Biochemist: This site mixes exposed aromatic rings with acidic and basic side chains, so a binder must cover greasy surface while accommodating charge. The target is a nuclear transport factor 2 family protein from Balneolaceae: MHRLTYLFLFSILLIQPEFTKAQTQDVKDVQATIEQLFDGMRASDSSMVADAFTKDAIMKRVASNQTGEVIVNTGNLASFLNAIGSPKEEIWDERIGSYDINIDGNLATVWTPFEFYRGDTFSHCGVNSFQLVKKDGDWKIFFIVDTSRQTNCVES

The starting nanobody is: DVQLVESGGGLVQPGGSLRLSCAASGRTSSDDTMGWFRQAPGKEREFVVAIFRKVVIYDAVSLEGRFTISRDNAKNTVYLQINSLRPEDTAVYYCASWEDPIAALFNDENEIDYWGQGTLVTVSS

Computed backbone of the complex, before any changes:
Amino acid sequence: MHRLTYLFLFSILLIQPEFTKAQTQDVKDVQATIEQLFDGMRASDSSMVADAFTKDAIMKRVASNQTGEVIVNTGNLASFLNAIGSPKEEIWDERIGSYDINIDGNLATVWTPFEFYRGDTFSHCGVNSFQLVKKDGDWKIFFIVDTSRQTNCVES
Amino acid sequence: DVQLVESGGGLVQPGGSLRLSCAASGRTSSDDTMGWFRQAPGKEREFVVAIFRKVVIYDAVSLEGRFTISRDNAKNTVYLQINSLRPEDTAVYYCASWEDPIAALFNDENEIDYWGQGTLVTVSS
């Protein structure tokens, strides 16, 4: 009875450090993919941004229509990438308040409150909800949903 | 503030073409996104197309081949060339402007900062 209990506890202890280290590295890698998106936007580097996404990634926005009804709008990834790469006078600077990252195997979710600036001028704020997949050792965004408003930003 | 004035609407035969114009005046920026919406009789207003600088932005369901947007930044004017006009293209066409370029990527009408008064396009049968 005492030997079986001791072996059971010993096996649990041996697994925990390796599992925790692997999960900690995945959290860093997921955050790095999200940072690559925002750094690419600041740099007007559409290739850097594109590399953060899967080819078929879906973009959505939870918004309101003219009568105040809640709707879900679909964005166009190719148009987004082309706009990033366009020469412009004001840097697109999305400032992230926090990263709330959850991982289950090859799936990650990330919740990021944000404030978006055109250069140093406030534009809008909201939250990003990301879904990422790990393929061939790389984390890529395959789904993003955001919100947008000019007031009542999430405090950072 | 900003004013948007559309022109170029009218009565046209099926298969014809029209060029709509939207002139912006006031406190404008070349980094503002400008675009077009339309509202057919009895239907909700729908996004047609937008442009940021020289980059064309599309709705995922837009017909790219018949609708062409262009922009003259020196005149602060956008154009909508509509070719091969069909009866279902009959609508009031509205110019819109976003200070938030991300909003245009999602057809986010509630984030539009300025609307024009609209110009009527009628395609006869």

Structural biologist: Every structure and outcome here is computed, and none is measured. Numbering runs sequentially along each chain, without an antibody scheme. Mutations are always in the binder.

Biochemist: The first candidate has S29T, S30G, D32G and F52Y. Ser29 and Asp32 bond to target Arg118, Ser30 grazes Glu89, and Phe52 rests on Ala83, Ser86, Lys88 and Trp92. Would dropping it mean missing a predicted improvement?

Structural biologist: No, predicted binding declines sharply. Both Arg118 bonds vanish, and Tyr52 keeps only target Ala83 and Trp92. Losing CDR1's polar anchors probably contributes.

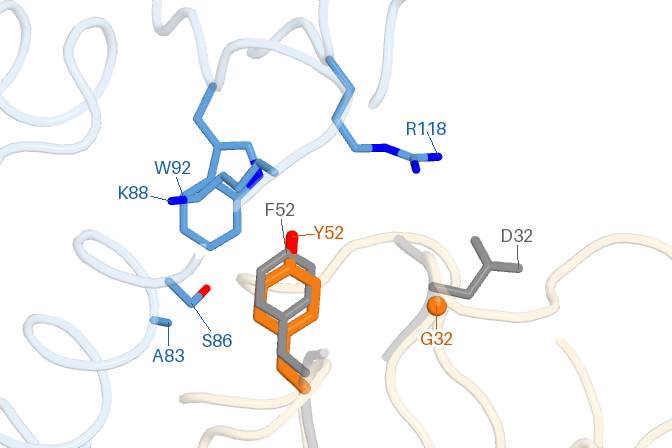
F52Y and D32G near target Trp92 and Arg118, with old side chains gray, new ones orange and target residues blue. The close-ups each come from a single predicted structure, whose polar contacts are dashed; the description keeps to bonds found in a majority of the models.

Biochemist: What do R53K, D100Y, L105Q and F106L do? The original residues respectively contact the target's Pro87 backbone, His124, Ser79 and Phe80, and the stretch from Met59 to Arg61.

Structural biologist: They greatly weaken modelled binding. Lys53 loses the backbone bond, Gln105 leaves target Phe80, and Leu106 covers less surface. Tyr100 reaches target Trp92 and Phe116, but binder Ile102 loses them, suggesting competition for space.

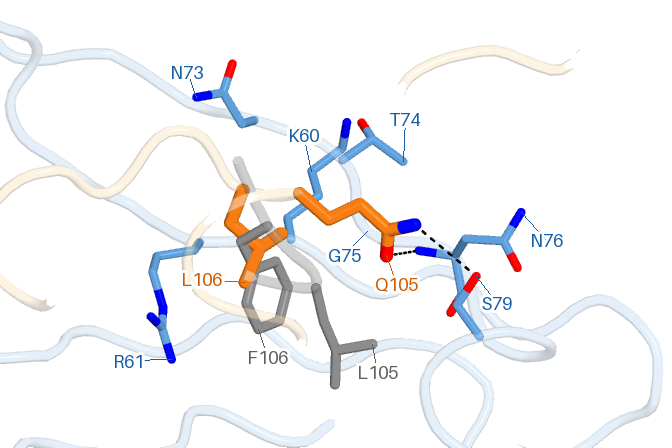
F106L and L105Q near target Arg61 and Ser79.

Biochemist: Classify D100N with L105F, both in CDR3. Asp100 hydrogen-bonds to target His124, and Leu105 lies against Ser79 and Phe80.

Structural biologist: Affinity-enhancing in the prediction, making this the incumbent. Asn100 adds a bond to target Ser148. Phe105 extends to target Ala83 and Trp92 and bonds backbone to backbone with Asn76. The ring plausibly fills this hydrophobic patch better, though neither mutation is isolated.

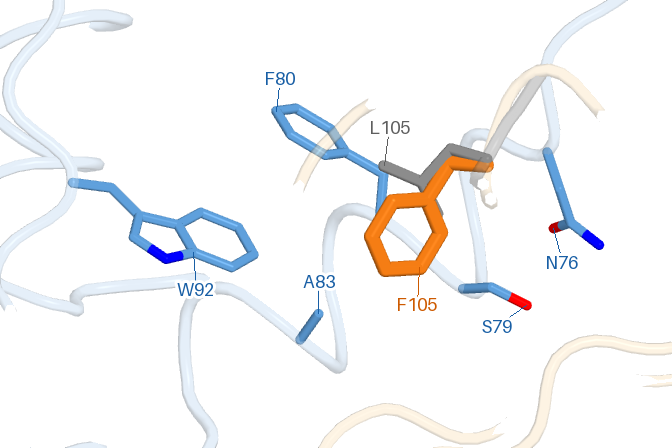
L105F beside target Phe80, Ala83 and Trp92.

Biochemist: Would I regret ordering F52V with F105H? Both phenylalanines touch target Ala83 and Trp92.

Structural biologist: Probably; predicted binding gets much worse. Val52 retains only Trp92, while His105 gains hydrogen bonds but leaves Ala83 and Trp92. Polar bonds seem a poor exchange for that hydrophobic cover.

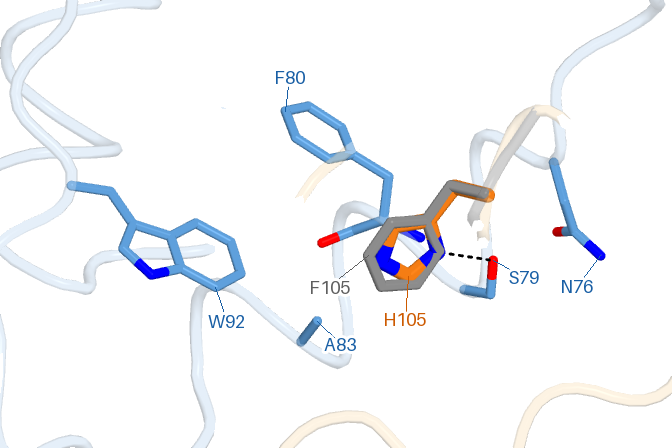
F105H near target Ser79, Phe80 and Trp92.

Biochemist: Would V56P make the binder better in the models? Val56, in CDR2, only brushes target Ser79.

Structural biologist: The predictions say yes, and it joins the incumbent. The backbone at 56 now hydrogen-bonds to Ser79. Proline may hold the loop in a suitable shape.

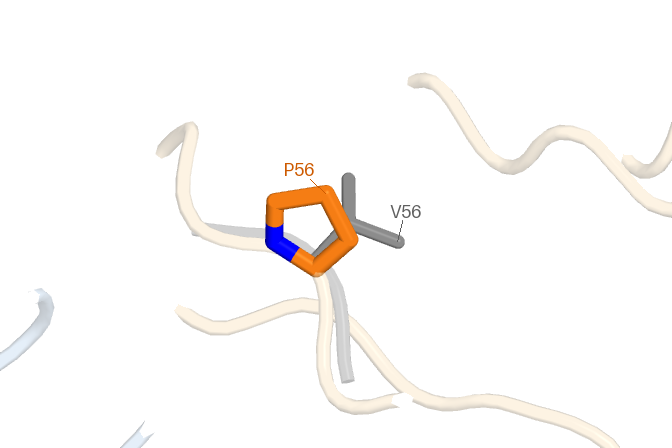
V56P, with no target residue close enough to draw.

Biochemist: Is the candidate with E99R, N100D, F105L and N110G predicted to bind better or worse than the incumbent? Glu99's backbone bonds to target Arg118, Asn100 bonds to His124 and Ser148, Phe105 covers the Phe80 patch, and Asn110 skims Ser64.

Structural biologist: Worse, as modelled. Arg99 reaches target Gln150, Asp100 pairs with Arg61, and Gly110 bonds to Ser64. However, Leu105 gives up Ala83, Trp92 and the Asn76 bond, which may outweigh those gains.

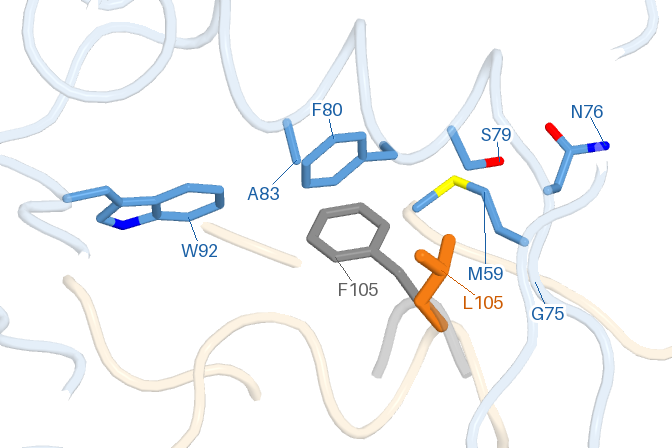
F105L near target Phe80, Ala83 and Trp92.

Biochemist: I'm tempted to skip F52S with N110T. Phe52 sits on target Ala83, Lys88 and Trp92, while Asn110 hardly meets Ser64 through Gln66. Would I miss an improvement?

Structural biologist: No, expected binding falls steeply. Thr110 settles against Ser64 and Asn65, but Ser52 scarcely reaches the target. Serine is probably too small and polar to replace the ring.

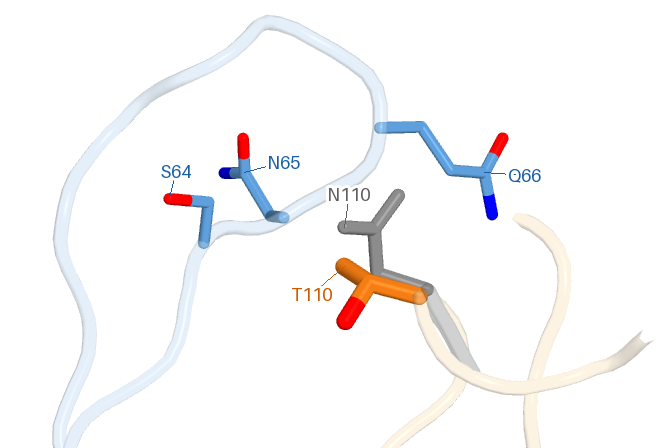
N110T beside target Ser64, Asn65 and Gln66.

Biochemist: What does N107G do? Asn107 only grazes target Asn73.

Structural biologist: Nothing notable; predicted binding holds steady and the incumbent stays. Gly107 makes no lasting contact, and binder Phe106 loses its backbone bond to Asn73. The asparagine side chain looks dispensable.

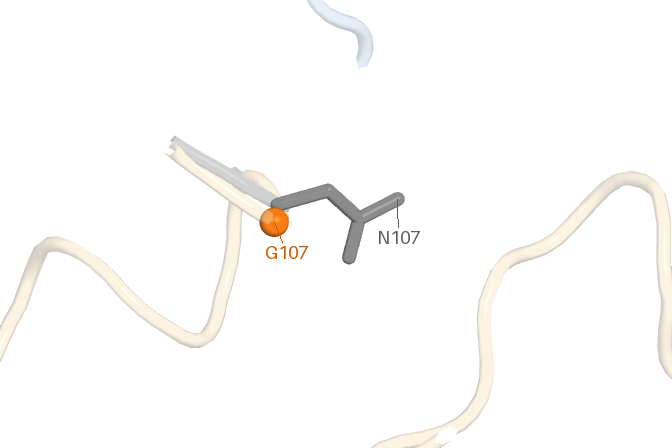
N107G, with no target residue within drawing range.

Biochemist: How would you classify I102A with N110K? Ile102 nestles among target Phe80, Trp92, Phe116 and His124, while Asn110 is peripheral.

Structural biologist: Affinity-reducing, by prediction. Lys110 finds target Ser64 and the Ser148 backbone, but Ala102 makes only glancing contact. A methyl group probably leaves that aromatic hollow underfilled.

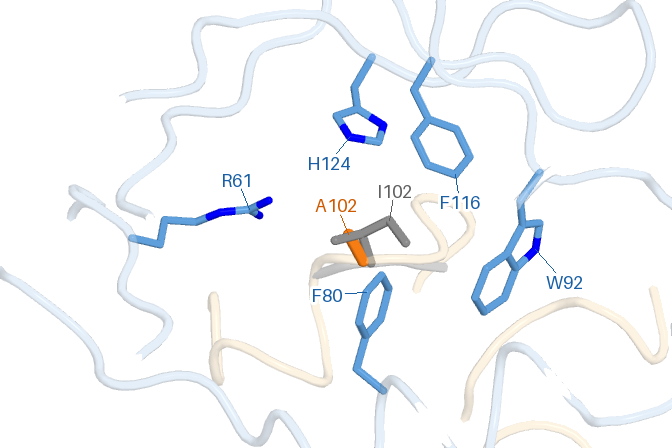
I102A among target Phe80, Trp92, Phe116 and His124.

Biochemist: Are F106L and E111T an order I'd regret? Phe106 spans target Met59, Lys60, Arg61, Gly75 and Asp146, and Glu111 bonds to Ser148 and Gln150.

Structural biologist: Probably; computed binding worsens. Leu106 loses Gly75 and Asp146, and Thr111 makes neither bond. Both replacements may lack the necessary reach.

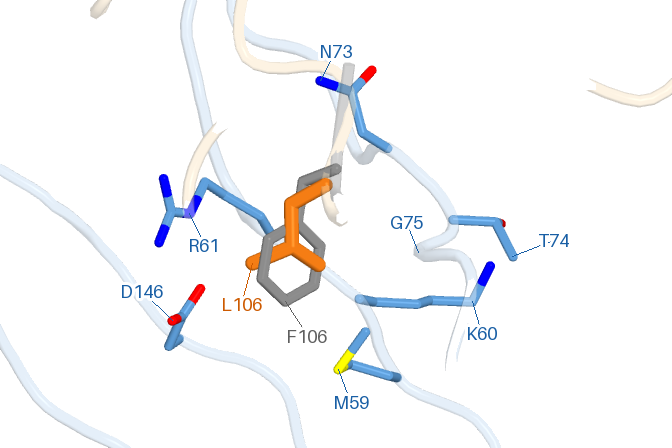
F106L near target Met59, Arg61, Gly75 and Asp146.

Biochemist: Would V55Q with E111Y improve things? Val55 leans on target Asn82 and Ala83, and Glu111 has those two hydrogen bonds.

Structural biologist: Probably not; the prediction looks far worse. Gln55 keeps the same partners, and Tyr111 lies along target Ser148 to Gln150, bonding to the backbone. Binder Pro56 loses its Ser79 bond, but the contacts don't explain so large a decline.

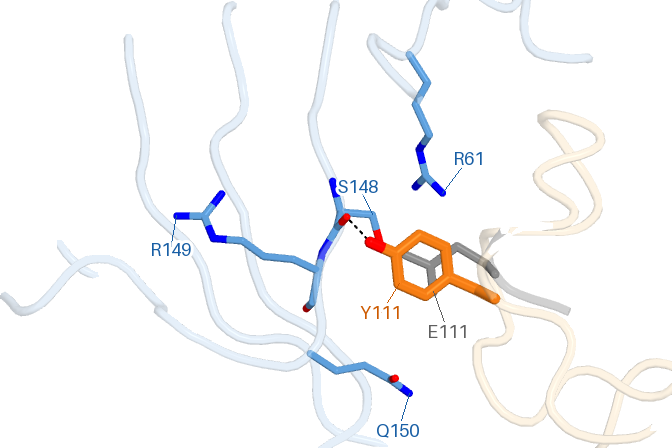
E111Y beside target Ser148, Arg149 and Gln150.

Biochemist: Take S30R, T33V, R53W and N107G. Ser30 brushes target Glu89, Thr33 has no stable partner, Arg53 bonds to the Pro87 backbone, and Asn107 grazes Asn73. Better or worse than the incumbent?

Structural biologist: Predicted to be better, so all four carry forward. Arg30 forms a salt bridge with target Glu89, Trp53 lies across Ser86, Pro87 and Lys88, and binder Glu111 now pairs with target Arg61. Val33 and Gly107 make no steady contact. Charge pairing and broader loop coverage are plausible causes, though they can't be separated.

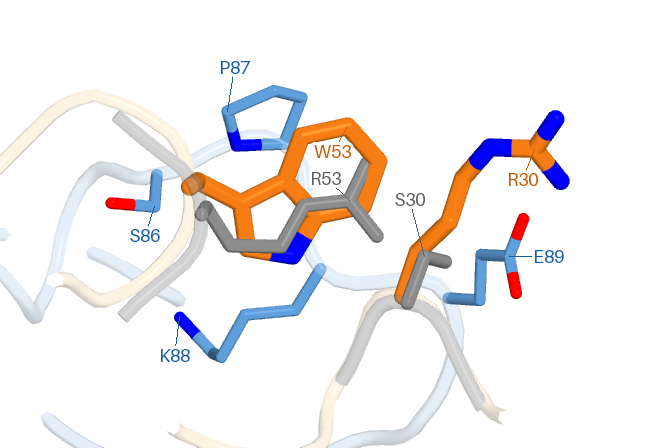
R53W and S30R along target Ser86, Pro87, Lys88 and Glu89.

Biochemist: Would discarding R30P, D31G, F52W and D108Y cost me a predicted gain in binding? Arg30 pairs with target Glu89, Asp31 bonds to the Glu89 and Glu90 backbone, Phe52 touches Ser86, Lys88 and Trp92, and Asp108 pairs with Arg61.

Structural biologist: No, modelled binding drops heavily. Both salt bridges and Asp31's bonds disappear, probably outweighing Gly31's new backbone bond to target Arg118. Trp52 keeps Lys88 and Trp92, but neighbouring binder Trp53 slips off Ser86 and Pro87.

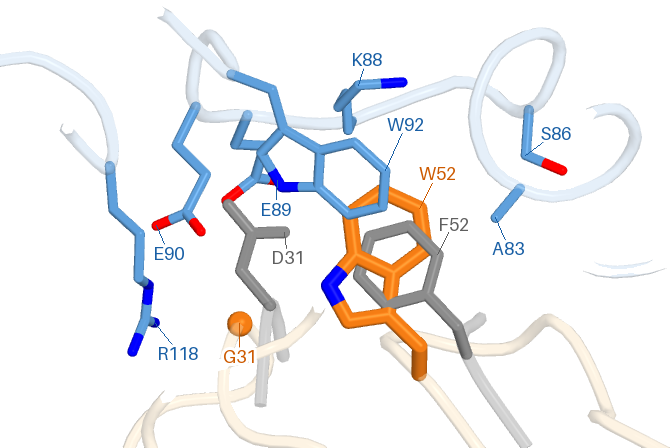
F52W and D31G near target Lys88, Glu89, Trp92 and Arg118.

Biochemist: What about D108Y with E111L? Both acids form salt bridges with target Arg61, and Glu111 also bonds to Ser148 and Gln150.

Structural biologist: Predicted binding weakens greatly. Tyr108 rests on target Asn73 and Leu111 on Arg61. Nonpolar contact apparently can't replace the carboxylates around that positive charge.

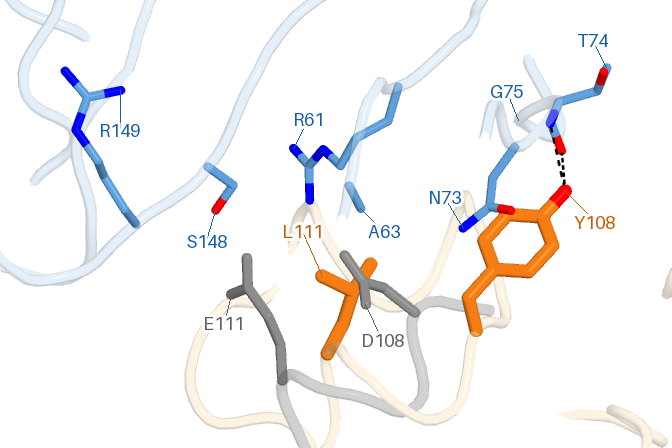
D108Y and E111L around target Arg61, Asn73 and Ser148.

Biochemist: Classify F105D. Phe105 covers target Ser79, Phe80, Ala83 and Trp92.

Structural biologist: Strongly affinity-reducing in the prediction. No reliable bound arrangement emerges, so new contacts can't be assigned. Burying a charge against that hydrophobic surface is probably costly.

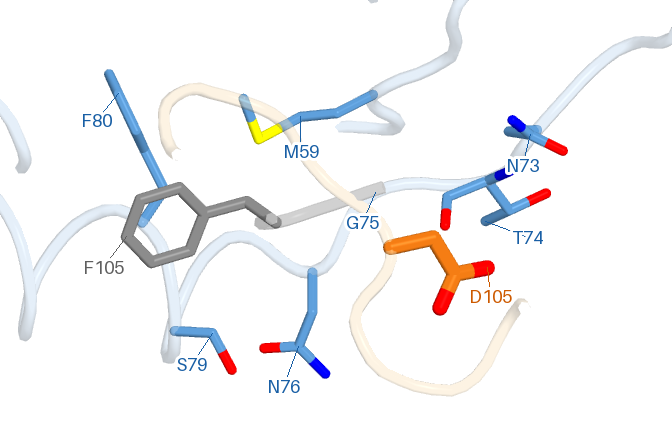
F105D near target Asn76, Ser79 and Phe80.

Biochemist: Would I regret F52L with I57T? Phe52 contacts target Ser86, Lys88 and Trp92, and Ile57 leans on Ser79.

Structural biologist: Probably; expected binding is much worse. Leu52 loses Ser86, and Thr57 trades packing for a backbone bond to Ser79. Binder Trp53, Val55 and Pro56 also lose contacts, suggesting that CDR2 sits less snugly.

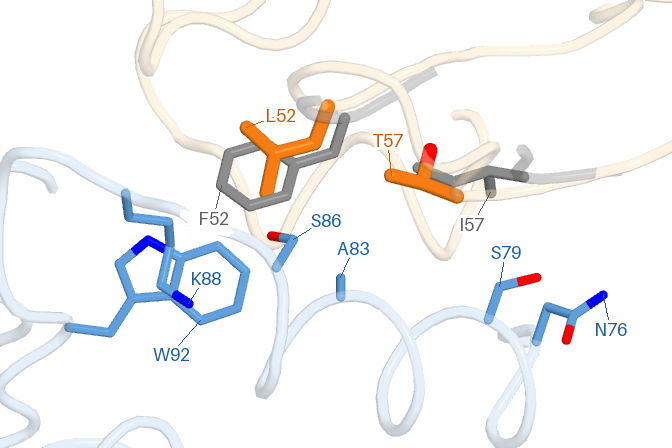
F52L and I57T near target Ser79, Ser86, Lys88 and Trp92.

Biochemist: Which design comes out best overall?

Structural biologist: The one carrying S30R, T33V, R53W, V56P, D100N, L105F and N107G. It is predicted to bind far better than the start, with a confidently modelled interface: DVQLVESGGGLVQPGGSLRLSCAASGRTSRDDVMGWFRQAPGKEREFVVAIFWKVPIYDAVSLEGRFTISRDNAKNTVYLQINSLRPEDTAVYYCASWENPIAAFFGDENEIDYWGQGTLVTVSS

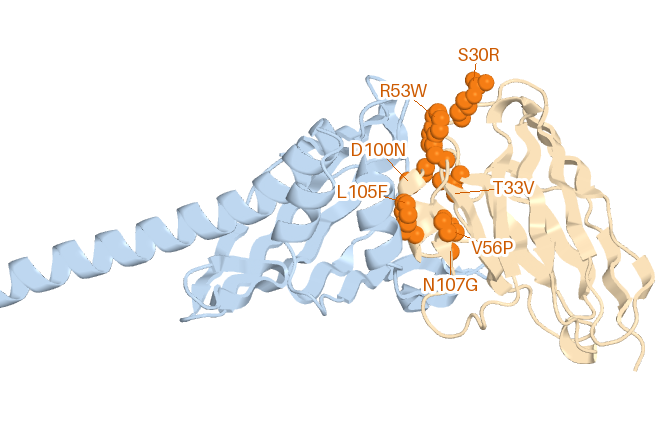
The final complex, with the target pale blue, the binder pale orange and side chains differing from the start as orange spheres.

Biochemist: So what does this target want?

Structural biologist: The predictions favor a hydrophobic core, with binder Phe52, Ile102 and Phe105 around target Trp92, and Phe106 over Met59 to Arg61. In CDR2 they favor proline at 56 and, less certainly, tryptophan at 53. Around that core they favor matched polar groups: binder Asp108 and Glu111 at target Arg61, Ser29 and Asp32 at Arg118, Arg30 at Glu89, and Asn100 at His124 and Ser148.

They argue against charge at 105, shrinking the core side chains, and removing the acids facing the target's arginines. Every candidate replacing Phe52 also fares much worse in the models, although always with other mutations present. Extra peripheral hydrogen bonds don't appear to compensate for lost core packing.